# Tuning a minibinder against a Rhodococcus receiver domain protein

The target is a cyclic-phosphate processing receiver domain-containing protein from Rhodococcus, and the sequence shown may be just one of its domains.

Target sequence: MKLFVDDERPAPDGWVLRMTAEAAIETLRTRRLLRQPIDCLSLDHDLGYATDTVMPVLYWMQKYNFWPVELYVHTANEDGEEVMLGFIEAHAPAGTLKGYGCNFWGTCKSDSIDRHWVQGINHRVS

Starting binder, 89 residues: MLTVEIEKVKSKADLMDKLFDKSDEIYEEGGDEFLKILVNLLHQFEVPESLKDGFKQVTIVFDGNTATLTAVSADGKTTQTLTVTSADQ

Predicted complex (target, then binder):
């Protein structure tokens, strides 16, 4: 399963969209209970009004030690991105984070693409 | 036939997280099909207002291709039952 968490951007083709942290967490709970992995997870930081963020998804994944095979961060919020990347570095298994950047997947026409690949993912030379 | 009991459940979310601790037992009894029936049962389980304060006990009985959930309110005064089959989704 490829899971995309964003309240505004369209998901890339073949990805399941969830628009809230609660809906994303419910999907993760279901996958964990079924013993089925999340192959790819991509997270925006801001999920609605000012205080609604994706951070509860990261807190849940740490609490239950249930992480995707590949994790991405696709946010325009630079401060939120820094917080998310720091959290992922501290708590996720090594090599989980694969990439980050504003509009990383290029599905939001109103935003420019800013894409950073984490060293060692899908690259022969980094 | 398998019976699984979970006590002192704070919410439906907490129930799902605690049921993971039983997932090995459920899988050993009925494999992936029991886990799929369980997920379908939980997806159909709507928490009424009488159960918003959590559950004293939740019991799930797997019997063939059916699963029955019985939830007892935190105060013990209200019980809700839901049954699904693999054919019902």
């Amino acid at each position: 399963m490829k899971l995309f968490v964003d309240d505004e951007r369209p998901a890339p083709d073949g990805w399941v969209l969830r628009m809230t942290a609660e809906a994303a967490i419910e999907t993760l709970r279901t996958r964990r209970l079924l013993r089925q992995p999340i192959d790819c997870l991509s997270l925006d930081h801001d999920l609605g009004y000012a205080t609604d963020t994706v951070m509860p998804v990261l807190y849940w994944m740490q609490k239950y030690n249930f992480w995707p095979v590949e994790l991405y961060v696709h946010t325009a919020n630079e401060d939120g991105e820094e917080v998310m990347l720091g959290f992922i570095e501290a708590h996720a298994p090594a090599g989980t984070l694969k990439g980050y950047g504003c509009n990383f997947w290029g599905t939001c026409k109103s935003d420019s693409i800013d894409r950073h690949w984490v060293q060692g993912i899908n690259h022969r030379v980094s | 036939m398998l019976t699984v009991e979970i006590e002192k459940v704070k919410s439906k979310a907490d129930l799902m997280d605690k049921l993971f601790d039983k997932s090995d037992e459920i899988y050993e009894e009925g494999g992936d099909e029991f886990l799929k029936i369980l997920v379908n049962l939980l997806h159909q389980f709507e928490v009424p207002e009488s159960l918003k304060d959590g559950f004293k006990q939740v019991t799930i009985v797997f019997d063939g291709n059916t699963a029955t959930l019985t939830a007892v309110s935190a105060d013990g005064k209200t019980t809700q039952t839901l049954t699904v089959t693999s054919a019902d989704q």

The site is mostly helical. The target's Glu26, Arg29, Thr30, Arg32, Leu33, Leu34, Trp60 and Tyr64 lie in helices, and its Arg35 lies in a loop. The binder faces this surface with helices 1 and 2.

All structures and outcomes here come from modelling, not from experiment. Each round makes one swap in the working design, the best binder so far, and is judged against it.

## Round 1: Y27W

Is Y27W predicted to be deleterious to binding?

Prediction: No, it is neutral. The binder's Tyr27, in helix 1, packs against the target's Arg35, whereas tryptophan finds no steady partner. That packing seems dispensable, and tyrosine stays.

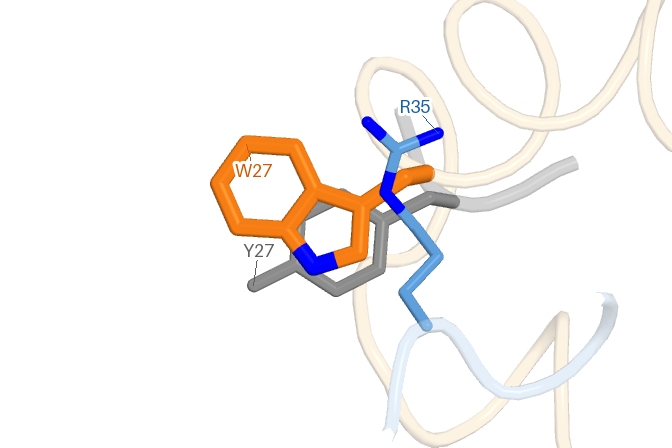
Y27W beside Arg35, with the old side chain gray, the new one orange and target residues blue, as in all close-ups. These views use one predicted model apiece and draw its polar contacts as dashes; the text goes by what most predictions agree on, which may be fewer bonds.

## Round 2: D24F

True or false: D24F is expected to weaken binding.

Prediction: False; binding barely shifts. Asp24, in binder helix 1, forms a salt bridge with the target's Arg35, and phenylalanine packs on that arginine instead. The bridge appears replaceable, but with nothing gained, aspartate stays.

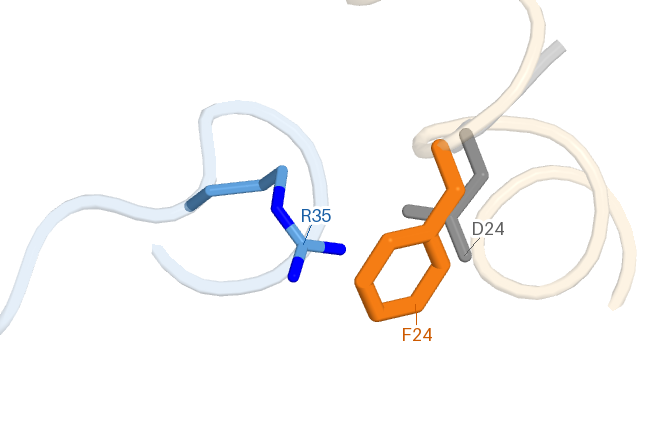
D24F with target Arg35.

## Round 3: F20E

Up, down or flat: where does F20E send modelled binding?

Prediction: Down. Phe20, in binder helix 1, packs against the target's Arg32. Glutamate could in principle pair with arginine, yet the variant has no reliable bound pose. The position probably needs a nonpolar side chain, and the swap is dropped.

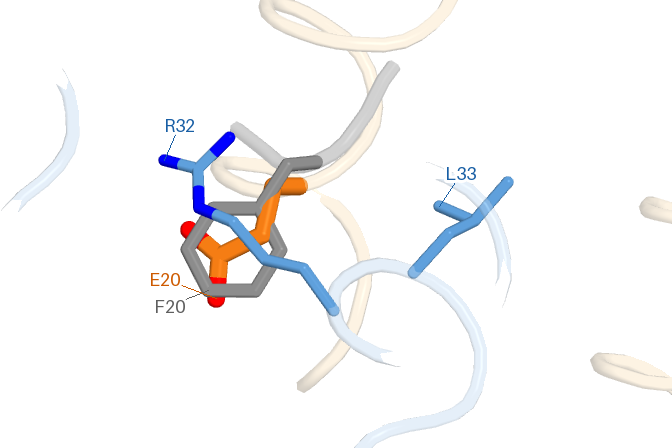
F20E with target Arg32 and Leu33.

## Round 4: D17Y

True or false: D17Y changes predicted binding very little.

Prediction: False; binding deteriorates sharply. Asp17, in binder helix 1, packs on the target's Arg29 and Tyr64, forming a salt bridge with the first and a hydrogen bond with the second. With tyrosine, the model cannot place the binder confidently. Losing the charge pair is a likely cause, and aspartate stays.

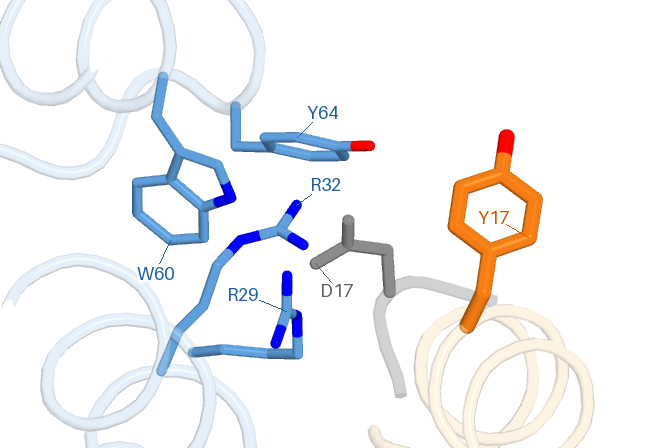
D17Y with target Arg29, Arg32, Trp60 and Tyr64.

## Round 5: S23W

How does computed binding shift, if at all, with S23W?

Prediction: It holds about level. Ser23, in binder helix 1, only grazes the target's Leu33 and Arg35. Tryptophan hydrogen-bonds to the Leu33 backbone and packs on Arg35. The binder's Lys12 also gains a salt bridge to target Glu26, while its Met16 and Phe20 gain packing. However, its Asp17, Leu35 and Leu38 each lose some packing. Gains and losses may cancel, and serine stays.

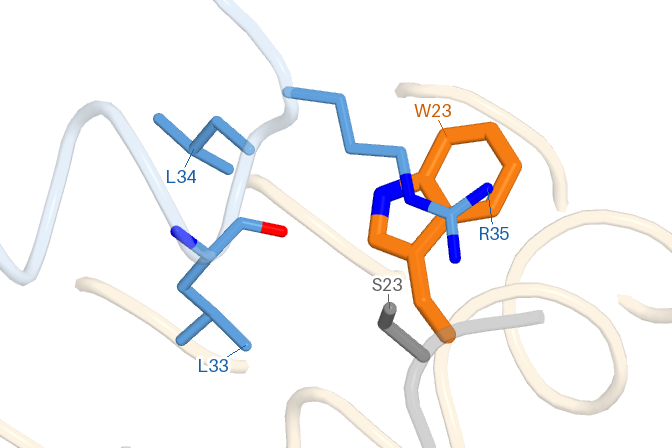
S23W with target Leu33, Leu34 and Arg35.

## Round 6: L41A

Is L41A expected to harm binding?

Prediction: No, it is advantageous. Neither leucine nor alanine at this spot in binder helix 2 touches the target steadily, so direct contacts do not explain the gain. Elsewhere, a backbone hydrogen bond appears between the binder's Ala13 and the target's Arg29, perhaps because the helices settle differently. L41A joins the working design.

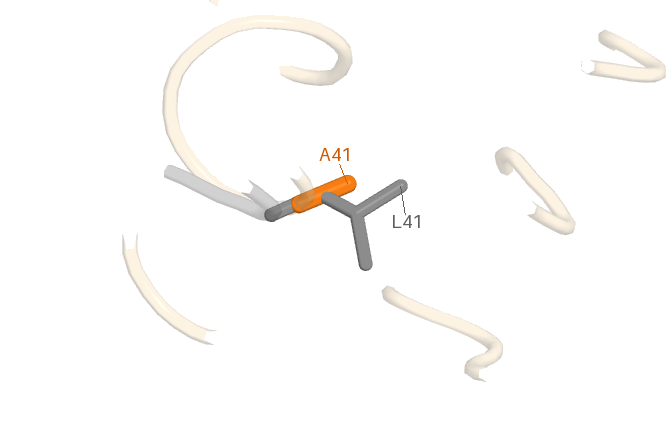
L41A, with no target residue near enough to draw.

## Round 7: L38F

True or false: L38F makes for a weaker binder in the model.

Prediction: True, much weaker. Leu38, in binder helix 2, rests against the target's Leu33, and phenylalanine leaves the complex without a dependable pose. Both side chains are hydrophobic, so the larger, rigid ring may simply not fit. Leucine stays.

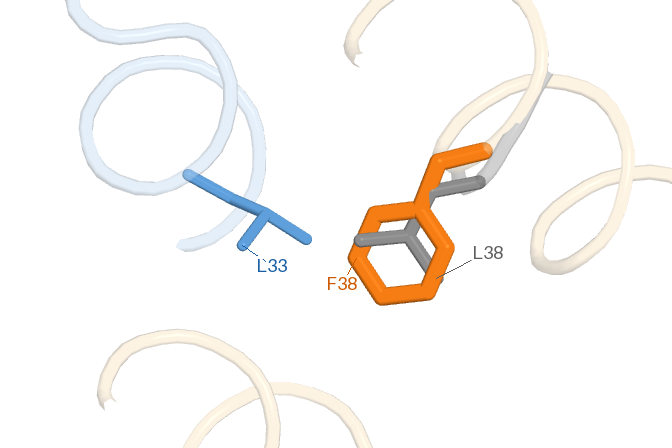
L38F with target Leu33.

## Round 8: D17W

Up, down or flat: what does D17W do to predicted binding?

Prediction: Down, by a wide margin. The binder's Asp17 bridges to the target's Arg29 and hydrogen-bonds to its Tyr64, while the tryptophan variant cannot be docked with confidence. As with tyrosine, an aromatic ring seems a poor substitute for a compact carboxylate. Aspartate stays.

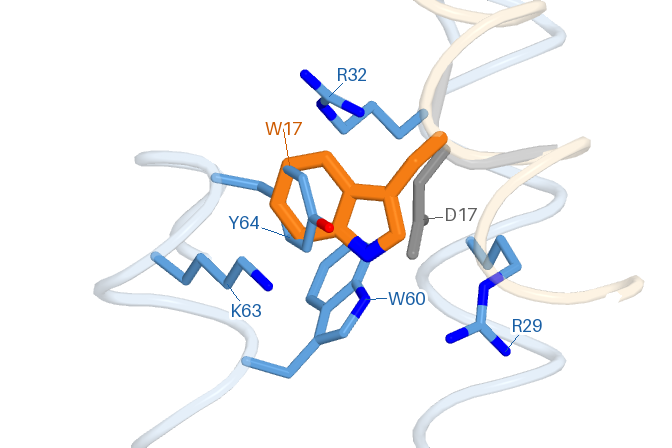
D17W, laid onto the earlier design's pose, with target Arg29, Arg32, Trp60, Lys63 and Tyr64.

## Round 9: S23D

True or false: S23D leaves computed binding nearly unchanged.

Prediction: False; binding improves. The binder's Ser23 by now packs on the target's Arg35. Aspartate only brushes Arg32 and Arg35, but its negative charge plausibly suits these positive neighbours. The binder's Met16 and Phe20 gain packing on target Leu33, and Phe20 also on Arg29, while its Ala13 hydrogen bond and Leu38 packing disappear. S23D is carried forward alongside L41A.

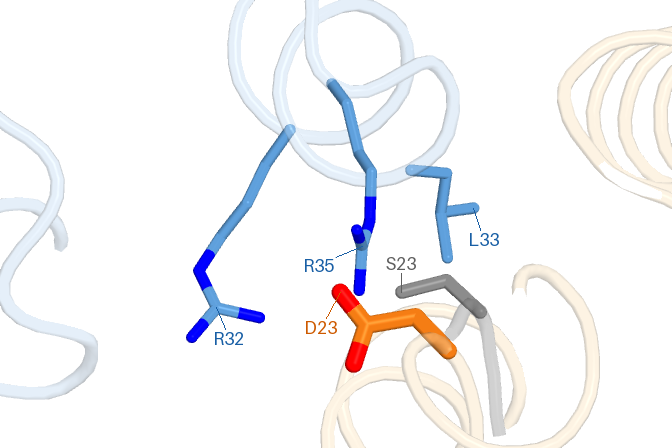
S23D with target Arg32, Leu33 and Arg35.

## Round 10: V39E

Which way, if any, does V39E move modelled binding?

Prediction: It moves steeply downward. Val39, in binder helix 2, packs on the target's Leu33 and Leu34. With glutamate, no trustworthy pose emerges, probably because a charge is costly to bury against leucines. Valine stays.

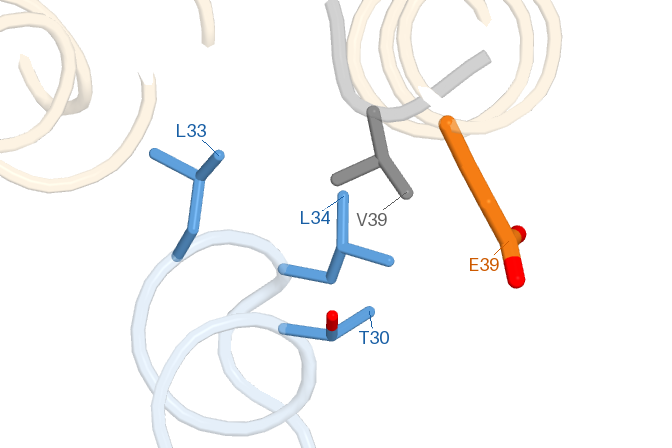
V39E with target Thr30, Leu33 and Leu34.

## Round 11: F20I

Is F20I deleterious to predicted binding?

Prediction: No, it is highly advantageous. The binder's Phe20 now lies against the target's Arg29, Arg32, Leu33, Trp60 and Tyr64, and isoleucine keeps all these partners. The binder's Asp23 also gains a salt bridge to target Arg32. A smaller, branched hydrophobic side chain may fit more snugly and let that pair close. F20I enters the working design.

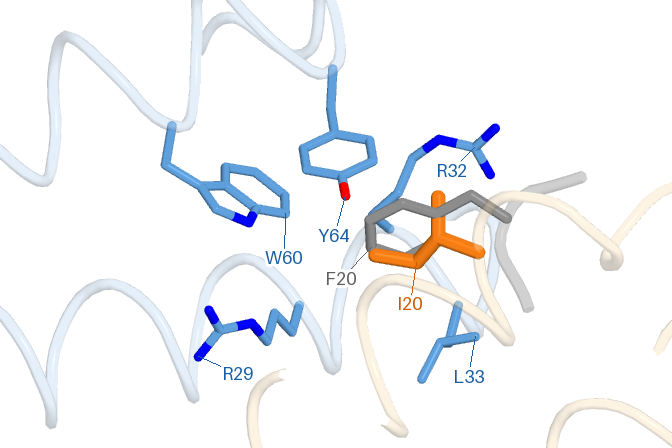
F20I with target Arg29, Arg32, Leu33, Trp60 and Tyr64.

## Round 12: D17G

True or false: D17G is predicted to weaken binding.

Prediction: True, and severely. The binder's Asp17 still packs on the target's Arg29 and Tyr64 and bridges to Arg29, but now hydrogen-bonds to Trp60. Glycine merely skims Tyr64, and the binder's Ile20 loses touch with Arg29 and Trp60. Since both large and tiny replacements fare badly, the carboxylate itself probably matters. Aspartate stays.

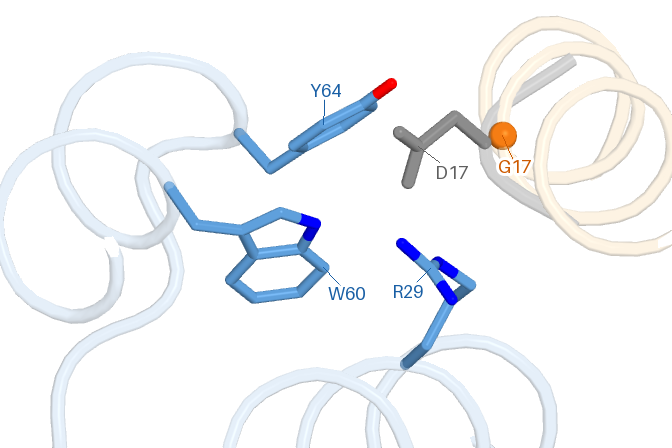
D17G with target Arg29, Trp60 and Tyr64.

## Round 13: I20D

Up, down or flat: how does I20D affect computed binding?

Prediction: Far down. The binder's Ile20 nestles among the target's Leu33, Trp60, Tyr64, Arg29 and Arg32, whereas aspartate yields no convincing complex. This echoes F20E: despite its arginines, the pocket seems to want nonpolar packing rather than an acid. Isoleucine stays.

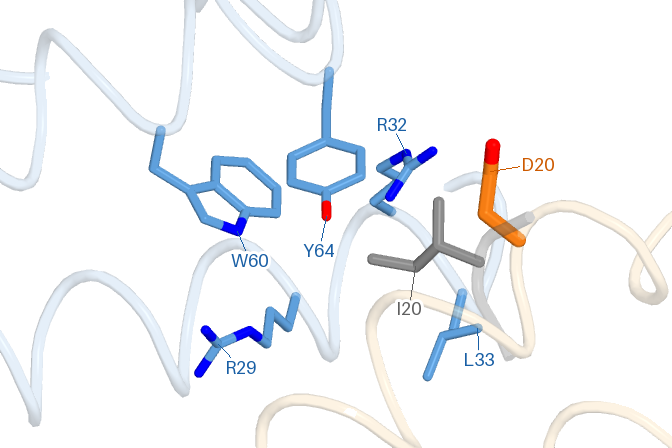
I20D with target Arg29, Arg32, Leu33, Trp60 and Tyr64.

## Round 14: Y27R

True or false: Y27R makes little difference to modelled binding.

Prediction: False; binding deteriorates. Where the binder's Tyr27 packs on the target's Arg35, arginine brings a second positive charge close. The binder's Leu35 also loses its packing on Arg35. Tryptophan gives up the Tyr27 contact at no cost, so repulsion is the likelier cause. Tyrosine stays.

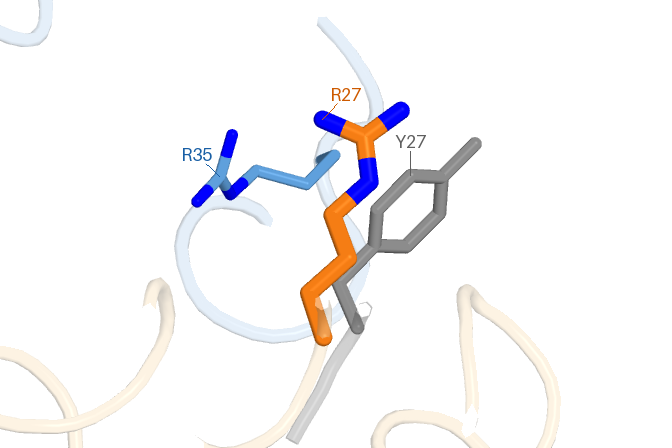
Y27R with target Arg35.

## Round 15: D24S

How, if at all, is binding expected to shift with D24S?

Prediction: It hardly moves. Serine reduces the salt bridge between binder Asp24 and target Arg35 to a glancing touch. Together with D24F, this suggests the bridge adds little. The working design keeps aspartate.

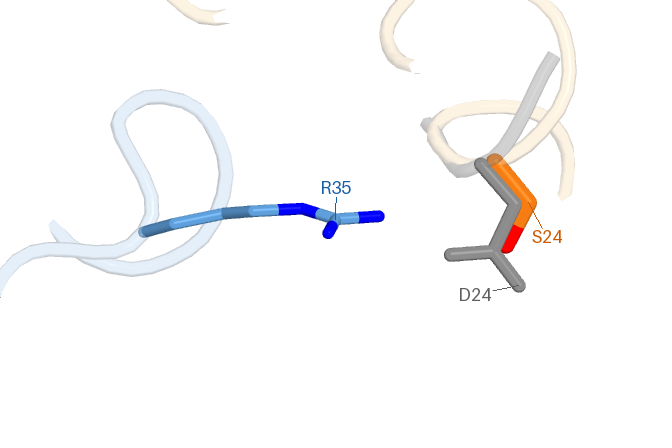
D24S with target Arg35.

## Round 16: A13Y

Is A13Y predicted to be detrimental to binding?

Prediction: Yes, it is detrimental. Ala13, in binder helix 1, scarcely reaches the target's Arg29. Tyrosine packs on target Glu22, Glu26 and Arg29 and hydrogen-bonds to Glu22. These added contacts do not explain the decline, though bulk here may be awkward to accommodate. Alanine stays.

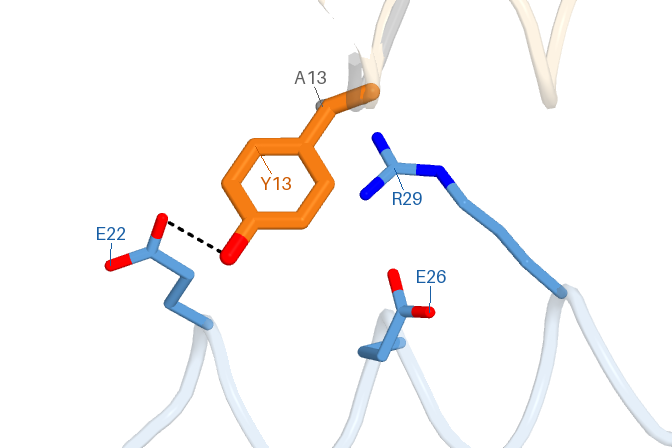
A13Y with target Glu22, Glu26 and Arg29.

## Round 17: A13P

True or false: A13P weakens computed binding.

Prediction: False; binding barely shifts. Like the binder's Ala13, proline just grazes the target's Arg29. Proline often disrupts helices but seems tolerated here, consistent with a preference for small side chains. Alanine is retained.

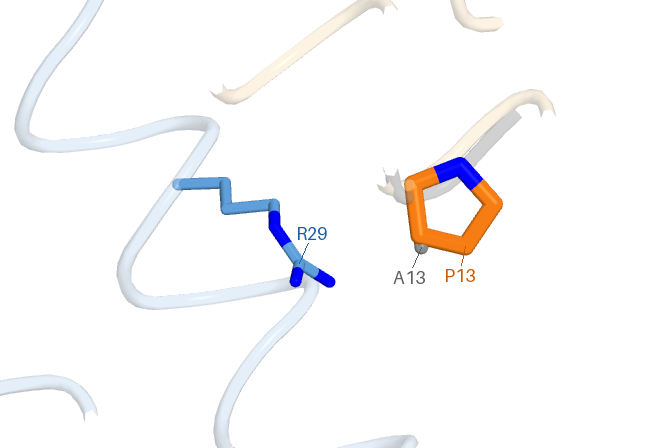
A13P with target Arg29.

## Round 18: Y27H

Up, down or flat: how does modelled binding respond to Y27H?

Prediction: Flat. Histidine packs on the target's Arg35, as the binder's Tyr27 does, and adds a hydrogen bond to it without a clear benefit. The position appears to accept various aromatic rings, and tyrosine stays.

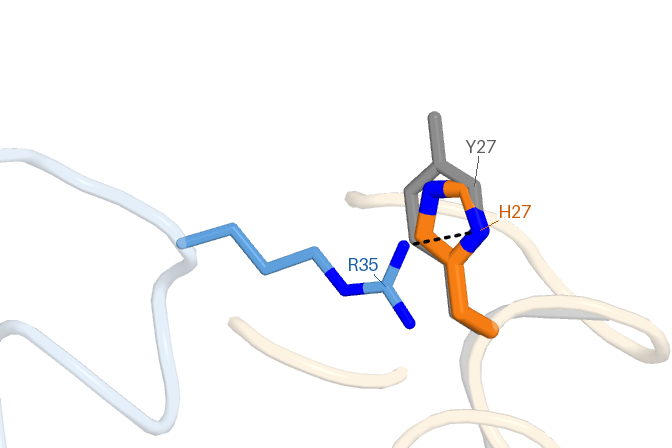
Y27H with target Arg35.

## Round 19: V39Y

True or false: V39Y changes predicted binding very little.

Prediction: False; binding deteriorates greatly. The binder's Val39 packs on the target's Leu33 and Leu34. Tyrosine keeps Leu34 but trades Leu33 for Thr30, and the binder's Leu38 regains contact with Leu33. Taken with V39E, this suggests the spot needs something both compact and nonpolar. Valine stays.

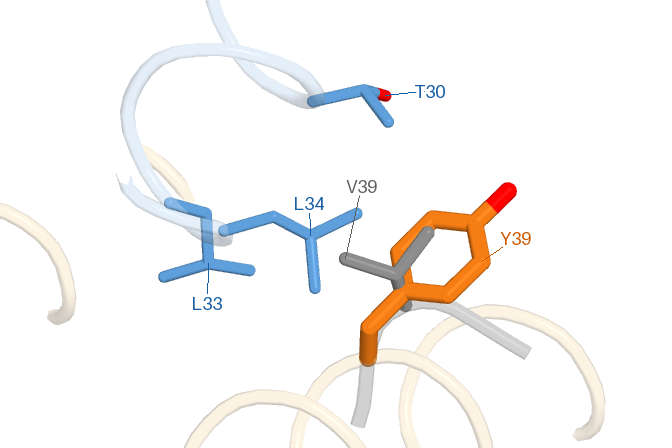
V39Y with target Thr30, Leu33 and Leu34.

## What this target wants from a binder

The best design, reached in round 11, combines L41A, S23D and F20I. It is predicted to bind far better than the starting binder, with a confidently modelled interface.

Final binder sequence: MLTVEIEKVKSKADLMDKLIDKDDEIYEEGGDEFLKILVNALHQFEVPESLKDGFKQVTIVFDGNTATLTAVSADGKTTQTLTVTSADQ

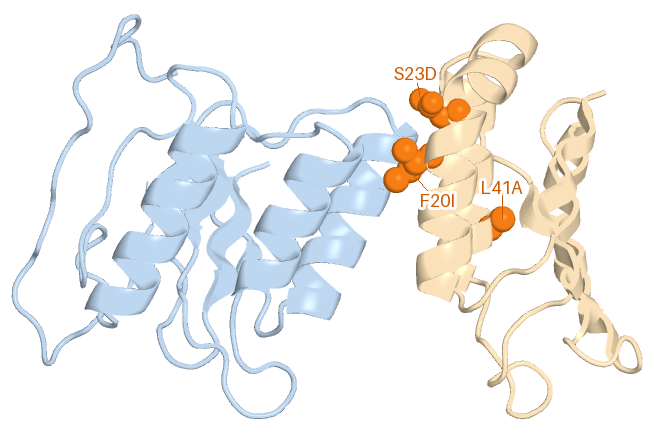
The final complex, with the target pale blue, the binder pale orange and side chains that differ from the start as orange spheres.

The predictions favor an interface built on binder positions 17, 20 and 39. Position 17 wants aspartate, which pairs with the target's Arg29 and hydrogen-bonds to its Trp60. Position 20 wants a hydrophobic side chain, isoleucine more than phenylalanine, in the pocket lined by target Arg29, Arg32, Leu33, Trp60 and Tyr64. Position 39 wants a small hydrophobic one, such as valine, against target Leu33 and Leu34.

Around this core, the binder's Met16 and Leu35 add packing. The predictions also favor aspartate at binder position 23, which ends up bridging to target Arg32 and Arg35, and alanine over leucine at 41, away from the target. Binder positions 24 and 27 are more forgiving.

On the binder, the predictions argue against acids at 20 or 39, aromatics or glycine at 17, the bulky rings tried at 13, 38 and 39, and a positive charge at 27 beside the target's Arg35.